Designing a minibinder against a Pseudomonas tail fiber assembly protein

How can a small protein cover an exposed patch of leucine, valine and tyrosine while accommodating the charged and polar groups around it? That is the problem posed by a mostly helical site on the tail fiber assembly protein from Pseudomonas. Burying nonpolar surface is generally favorable, but polar groups that give up their water need new partners.

Target sequence: MKYYINRATGEIFAFESDGSQDSYISPGLELLDEKGLAEARAAQEAALRTPEVVLQEANSQRYALLVSAGLRIAPLQYAVDLGEATDAESASLPLWKRYYLAVNRVSDQAGFPATINWPDQPV

Starting binder, 80 residues: SMQEAIEGFRDALKDLIEEELEDPEIKEVFKDTVDIMKQDAEEAIEKNPEKREELMQFYKENAGQIKKMMLEVAEAEENQ

Co-folded model of the target and the binder:
């Protein structure tokens, strides 16, 4: 495959290297070498990462981790509430609750949403 | 008014999420996170009312992911 870019739009096009598709190559396209292709793909990805996209991705991860932690907390909370928790369950519940709170509070970190220190899951 | 529009959106999102959480056991597991997400959605729309439709779509997509996780939990319990 040989790769061309439209510098006005940033769009990248792929054509067969054997010349079979050369009649489809618009005159304004620029041929990319391997380094140029890597640079063009990096620029395309960076342009898609607007501040809004970065924030949305951070919040989507935060919500997924909150749900996952809630699934761990619920059975532990039931065992404790019923007086049926093992020693391990009784020790585990507050660790998962602290993790839940820390995940929720990543939005308070100074670097949020661009740089996030995700808390470590309990064992 | 903007306040009325925000309340209308909040009610619509609440109905969507509560419909997905009608199973009492599943509802309890996800309730706290759904409440956090609803409050975040209300705050985001209040701060950026011109982006209301975009933000509604984003939070509807996240509610869909929560529904998917609920269904996976229900399927795992059924197969045990």
């Amino acid at each position: 495959m040989k790769y061309y870019i439209n510098r006005a739009t940033g769009e990248i096009f792929a054509f067969e290297s054997d010349g079979s598709q050369d009649s489809y190559i618009s005159p304004g396209l620029e041929l990319l070498d391997e380094k140029g292709l890597a640079e063009a793909r990096a620029a395309q990805e960076a342009a898609l990462r607007t501040p809004e996209v970065v924030l949305q991705e951070a919040n989507s991860q935060r919500y997924a981790l909150l749900v996952s932690a809630g699934l761990r907390i619920a059975p532990l909370q039931y065992a404790v509430d019923l007086g049926e928790a093992t020693d391990a369950e009784s020790a585990s519940l507050p660790l998962w609750k602290r993790y839940y709170l820390a995940v929720n509070r990543v939005s308070d970190q100074a670097g949020f949403p661009a740089t996030i220190n995700w808390p470590d899951q309990p064992v | 008014s903007m306040q009325e529009a925000i309340e209308g959106f909040r009610d619509a999102l609440k109905d969507l999420i509560e419909e997905e959480l009608e199973d009492p056991e599943i509802k309890e597991v996800f309730k706290d996170t759904v409440d956090i997400m609803k409050q975040d959605a209300e705050e985001a729309i209040e701060k950026n009312p011109e982006k209301r439709e975009e933000l509604m779509q984003f939070y509807k997509e996240n509610a869909g992911q929560i529904k998917k996780m609920m269904l996976e939990v229900a399927e795992a319990e059924e197969n045990q």

At the start, the binder meets the target mainly through its second and third helices and the loop between them. Each mutant is made from the best design so far, called the incumbent, and is compared with it; all substitutions are in the binder. Every gain, loss and neutral effect described here, like every structure, is a computational estimate rather than a measurement.

Does p.Tyr59Ile make the starting design a better binder?

Prediction: No, a far worse one. Binder Tyr59, in helix 3, lies against target Tyr63 and hydrogen bonds to it. Isoleucine has neither ring nor hydroxyl, and the mutant cannot be placed reliably on the target. The ring may matter for that contact or for supporting the binder's own helices.

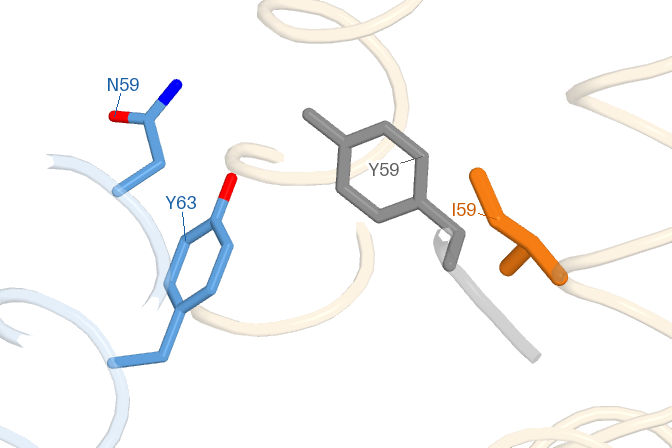
The p.Tyr59Ile mutant is laid onto the earlier pose near target Asn59 and Tyr63, with the old side chain gray, the new one orange and target residues blue. Throughout, dashed lines are the polar contacts of just the one model drawn; the description keeps to bonds found in a majority of the models.

Would ordering p.Thr33Val give a better binder than the incumbent?

Prediction: Yes, a better binder. In helix 2, binder Thr33 touches target Leu66 and Val67 and hydrogen bonds to target Tyr100. Valine, with a methyl in place of the hydroxyl, gives up that bonding, keeps the nonpolar contacts and adds target Tyr63. Elsewhere, binder Glu25, Ile66 and Met69 gain contact with target Ala74, Tyr63 and Ala64, respectively, while binder Phe30 leaves target Leu71 and binder Tyr59 loses its hydrogen bond. A nonpolar side chain of similar size seems to suit this patch, and the mutant becomes the incumbent.

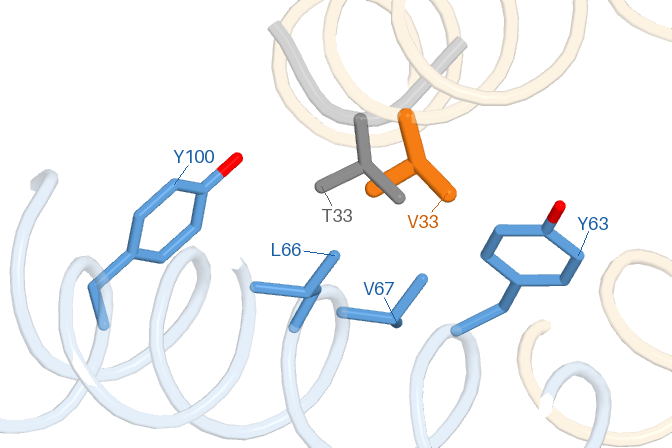
Substitution p.Thr33Val is shown with target Tyr63, Leu66, Val67 and Tyr100.

Should the pair p.Asn62Thr and p.Met70Phe be avoided?

Prediction: Yes, binding is expected to drop. Both positions are in helix 3. Binder Asn62 hydrogen bonds to target Ser60 and touches target Tyr63, whereas threonine only rests against the serine. Binder Phe70 meets target Val67 and Leu71, as the methionine does. The lost hydrogen bond is a plausible cause, though the rigid new ring could also contribute.

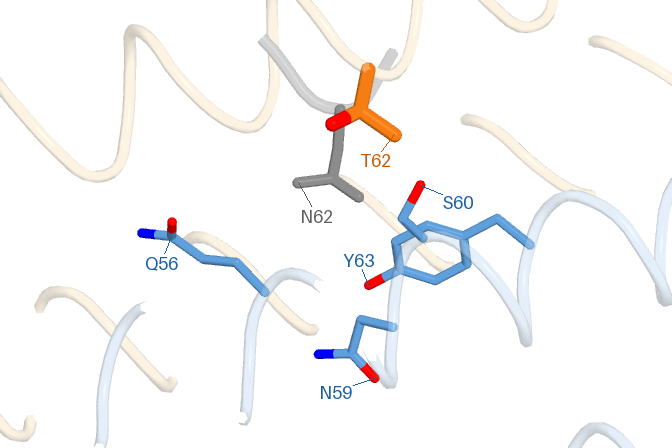
Substitution p.Asn62Thr is shown with target Gln56, Asn59, Ser60 and Tyr63.

Relative to the incumbent, is the mutant with p.Val33Trp and p.Met70Val a tighter or a looser binder?

Prediction: Far looser, with no dependable model of the complex. Binder Val33 fits against target Tyr63, Leu66 and Val67, where tryptophan probably lacks room. Shortening binder Met70 may also withdraw it from target Val67 and Leu71, and this mutant cannot separate the effects.

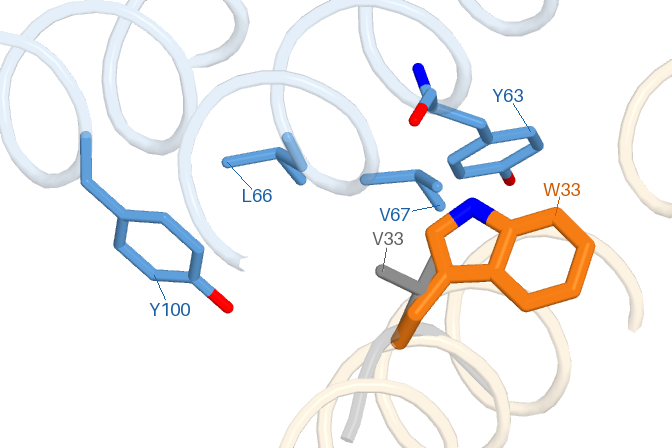
Substitution p.Val33Trp appears among target Tyr63, Leu66, Val67 and Tyr100.

Does p.Val33Phe alone make the incumbent a better binder?

Prediction: No, a much worse one. Valine's fit against target Tyr63, Leu66 and Val67 gives way to an uncertain placement of the whole binder. Since phenylalanine is also nonpolar, the likely problem is size or shape: a ring here may hold the helices of the two proteins apart.

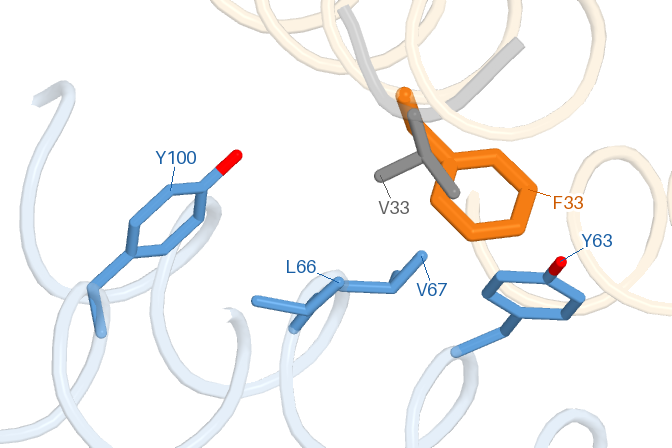
Substitution p.Val33Phe appears among target Tyr63, Leu66, Val67 and Tyr100.

Would choosing p.Asp40Arg give a better binder than the present one?

Prediction: No, a far worse binder. Binder Asp40, in helix 2, forms a salt bridge with target Arg62 and both touches and hydrogen bonds to target Tyr63. The mutant has no convincing bound arrangement. A long, positive side chain would forfeit the salt bridge and could repel the target's arginine.

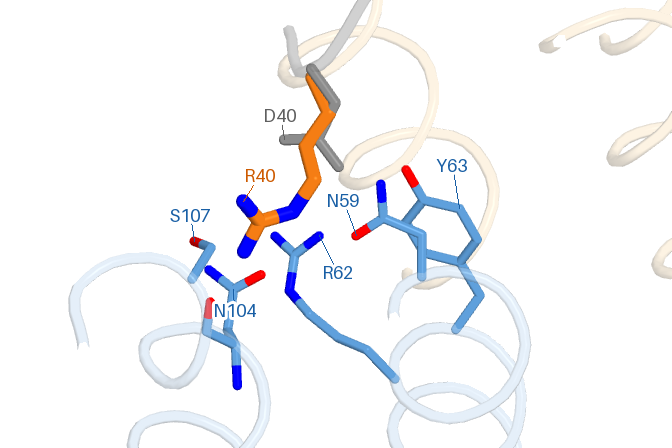
The p.Asp40Arg mutant is laid onto the earlier pose near target Asn59, Arg62, Tyr63 and Asn104.

Should p.Gln65Lys together with p.Met70Arg be avoided?

Prediction: Yes, expected binding drops sharply. In helix 3, binder Gln65 only grazes target Ser60, while binder Met70 lies on target Val67 and Leu71. No reliable complex emerges once both are positively charged. Pressing arginine against nonpolar surface could be costly, but the lysine may share the blame.

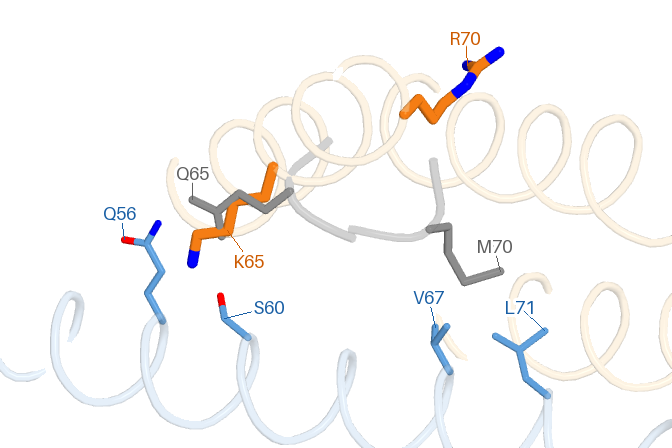
Substitutions p.Gln65Lys and p.Met70Arg are laid onto the earlier pose near target Gln56, Ser60, Val67 and Leu71.

Is the p.Glu25Gln mutant a tighter or a looser binder than the incumbent?

Prediction: Neither; computed affinity is about the same. Both side chains at this helix 2 position rest against target Ala74 and Tyr78, which suggests that their shared shape matters more than the charge. The incumbent keeps Glu25.

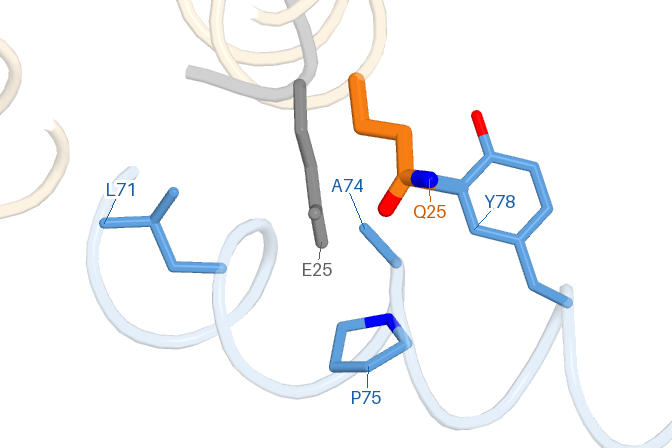
Substitution p.Glu25Gln is shown with target Leu71, Ala74, Pro75 and Tyr78.

Do p.Met2Glu and p.Glu61Thr together make a better binder?

Prediction: Yes, a far better one. Binder position 2, in helix 1, has no lasting target contact before or after. In helix 3, binder Glu61 just brushes target Gln56, and threonine makes no steady contact. Binder Asn62 also loses its contact with target Tyr63. These changes do not explain the gain, and neither substitution can be credited alone. Both are carried forward, alongside binder Val33.

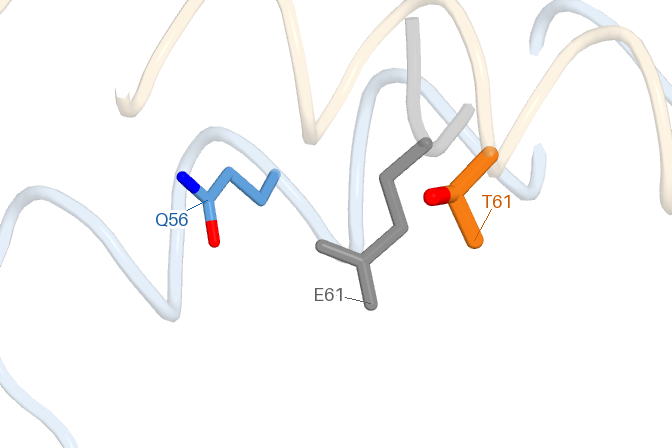
Substitution p.Glu61Thr is shown with target Gln56.

Would ordering p.Val29Ala with p.Phe58Gln improve on the incumbent?

Prediction: No, it gives a far worse binder. Binder Val29, in helix 2, covers target Gly70 and Leu71, but alanine reaches only the leucine. In helix 3, binder Gln58 keeps the phenylalanine's contact with target Gln56 and adds a hydrogen bond to the backbone of target Glu52. Binder Asn62 regains target Tyr63 but loses its bond to target Ser60. Reduced nonpolar coverage at either position may outweigh the new interactions.

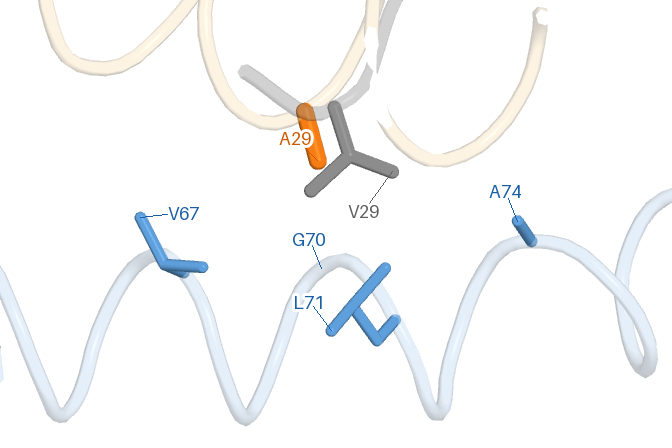
Substitution p.Val29Ala appears beside target Val67, Gly70, Leu71 and Ala74.

Should p.Ile66Met be avoided?

Prediction: Yes, modelled binding drops. Binder Ile66, in helix 3, touches target Tyr63 and Val67. Methionine keeps the tyrosine but trades the valine for target Ala64. The branched, less flexible isoleucine may fill this space better.

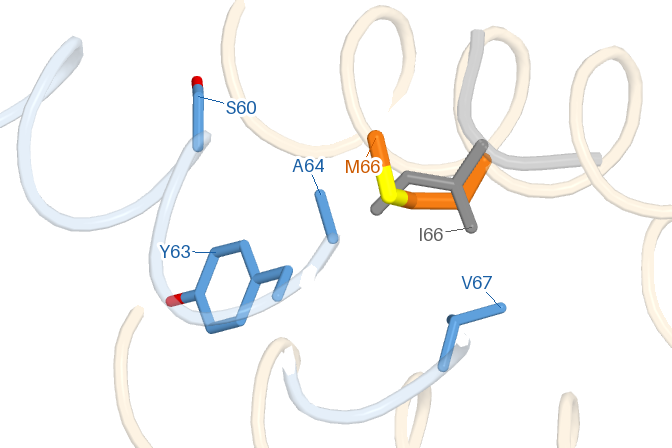
Substitution p.Ile66Met appears beside target Ser60, Tyr63, Ala64 and Val67.

Does the mutant carrying p.Val33His and p.Asp40Ile bind more tightly or more loosely than the incumbent?

Prediction: Much more loosely, and its position on the target is unresolved. Histidine brings a larger, polar ring to the patch formed by target Tyr63, Leu66 and Val67. Isoleucine cannot reproduce the aspartate's salt bridge to target Arg62 or its hydrogen bond to target Tyr63. Either change could account for the decline.

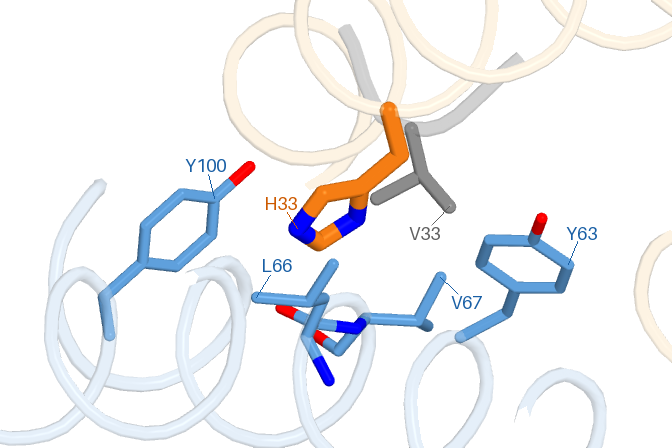
Substitution p.Val33His is laid onto the earlier pose near target Tyr63, Leu66, Val67 and Tyr100.

Does p.Val29Leu make the incumbent a better binder?

Prediction: No, a worse one. Leucine still meets target Gly70 and Leu71, but its neighbors' contacts shift. Binder Ile66 and Val73 gain target Ala64 and Leu71, respectively, while binder Glu25 and Val33 lose target Ala74 and Leu66. The extra bulk may nudge helix 2 out of its close fit.

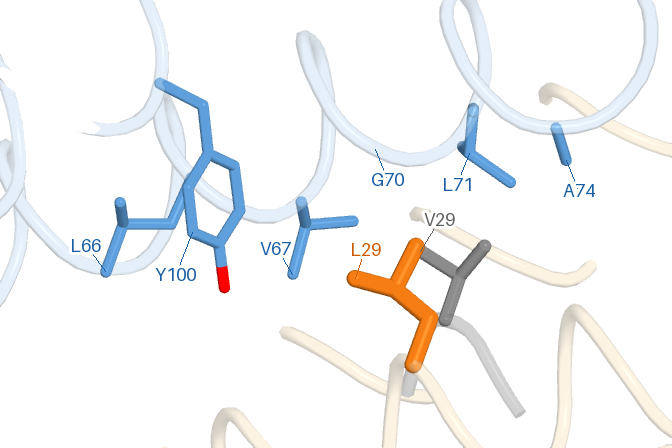
Substitution p.Val29Leu is shown with target Leu66, Val67, Gly70, Leu71 and Ala74.

Would combining p.Phe30Leu and p.Lys51Glu give a better binder?

Prediction: No, a far worse binder, for which no trustworthy complex is found. Binder Lys51, in the loop, forms a salt bridge with target Glu52, and glutamate would turn attraction into repulsion. Binder Phe30, in helix 2, has no steady target contact in the incumbent, but shrinking it could disturb the binder's own packing. The cause remains open.

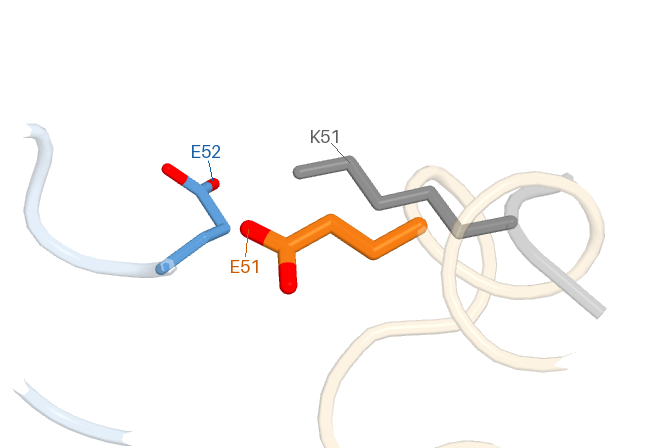
Substitution p.Lys51Glu is laid onto the earlier pose near target Glu52.

Should p.Asp40Gln be avoided?

Prediction: Yes, computed binding falls steeply, leaving no well-defined complex. Glutamine can form hydrogen bonds, but it is neutral and longer than aspartate. Taken with the arginine mutant, this suggests that pairing with target Arg62 and Tyr63 depends on negative charge, short reach or both.

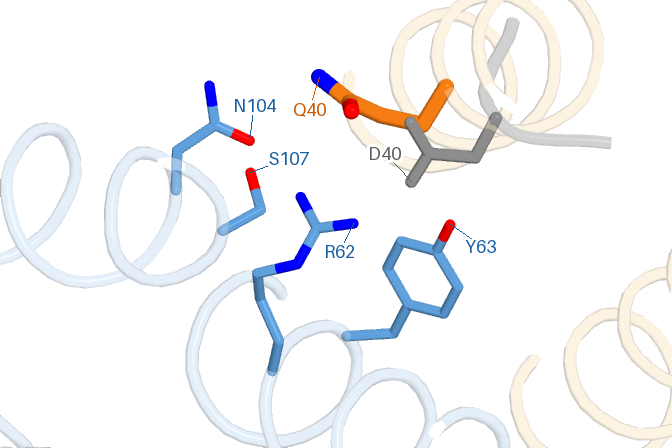
Substitution p.Asp40Gln is shown with target Arg62, Tyr63, Asn104 and Ser107.

Relative to the incumbent, is the p.Lys38Glu mutant a tighter or a looser binder?

Prediction: Tighter. Neither side chain at this helix 2 position stays in contact with the target, so the effect appears indirect. Binder Asp23 now touches and hydrogen bonds to target Tyr78, and binder Phe30 meets target Val67. Meanwhile, binder Glu25 leaves target Ala74, binder Tyr59 leaves target Tyr63, and binder Lys51 loses its salt bridge. This mixed exchange offers no clear explanation. The mutant becomes the incumbent.

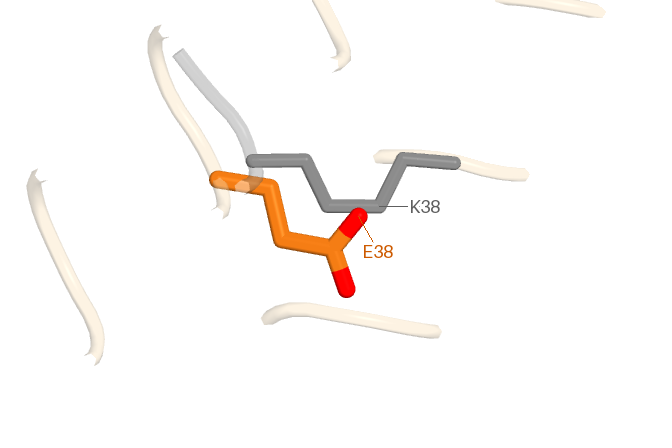
Substitution p.Lys38Glu is shown with no target residue near enough to draw.

Does p.Lys51Arg make this design a better binder?

Prediction: No, it is about the same. Arginine keeps the lysine's contact with target Glu52 and adds a salt bridge to it. An ion pair on a loop may gain little because water competes for both charges. The incumbent retains Lys51.

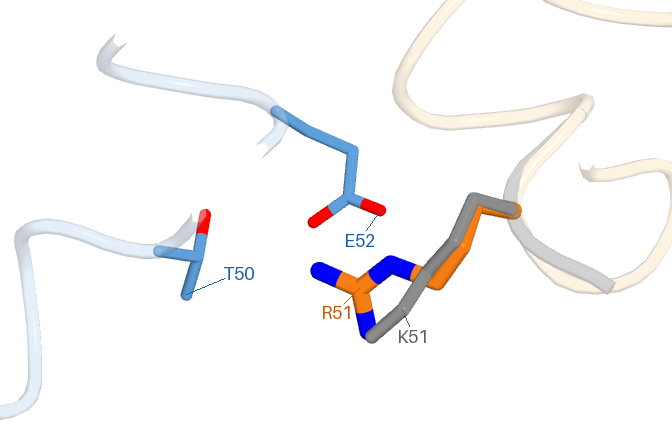
Substitution p.Lys51Arg appears beside target Thr50 and Glu52.

Would ordering p.Pro24Ile with p.Val29Leu give a better binder than the incumbent?

Prediction: No, a far worse binder. Binder Pro24, early in helix 2, skims target Tyr78, whereas isoleucine has no lasting contact. Binder Val29 now spans target Val67, Gly70 and Leu71, and leucine loses the first of these. Binder Asp23 and Ile26 also part from target Tyr78 and Leu71, respectively. In return, binder Lys51 recovers its salt bridge, and binder Tyr59 touches target Tyr63 and hydrogen bonds to target Asn59. Leucine alone is unfavorable in an earlier incumbent, and removing the proline may add to the cost by reshaping the start of the helix.

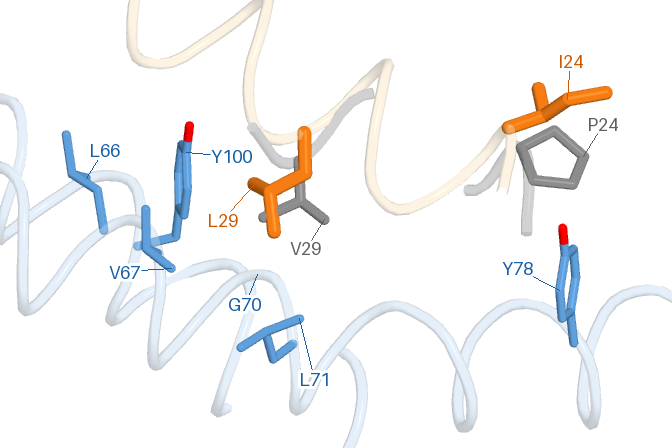
Substitutions p.Pro24Ile and p.Val29Leu are shown with target Val67, Gly70, Leu71 and Tyr78.

The best design overall carries p.Met2Glu, p.Thr33Val, p.Lys38Glu and p.Glu61Thr. It is predicted to bind far better than the starting design, and its interface is modelled with confidence.

Final binder sequence: SEQEAIEGFRDALKDLIEEELEDPEIKEVFKDVVDIMEQDAEEAIEKNPEKREELMQFYKTNAGQIKKMMLEVAEAEENQ

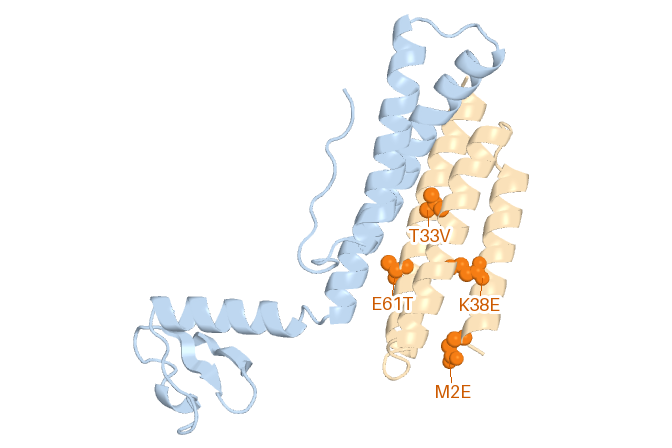
The final complex is shown with the target pale blue, the binder pale orange and side chains that differ from the start as orange spheres.

For this target, the predictions favor compact nonpolar side chains along the helical face that runs from target Tyr63 to Leu71. Valine is the best residue tried at binder positions 29 and 33, and binder Ile26, Phe30, Met37, Met69 and Val73 complete the cover. Beside that patch, they favor a short, negative side chain, binder Asp40, paired with target Arg62 and Tyr63. Around the edges, binder Asp23 hydrogen bonds to target Tyr78, binder Asn62 and Gln65 bond to target Gln56 and Ser60, and binder Phe58 lies across target Glu52, Val53 and Gln56.

The predictions also favor keeping binder Tyr59 and Ile66, although neither is among the final design's main contacts, and adopting binder Glu38 and the pair Glu2 and Thr61, whose benefits the contacts leave unexplained. Binder Gln25 and Arg51 are tolerated without gain. The changes to avoid, on this computed evidence, are rings at binder position 33, leucine at 29 and loss of the aspartate at 40. Arginine at binder position 70 and glutamate at 51 also look unfavorable, though each appears only alongside another substitution.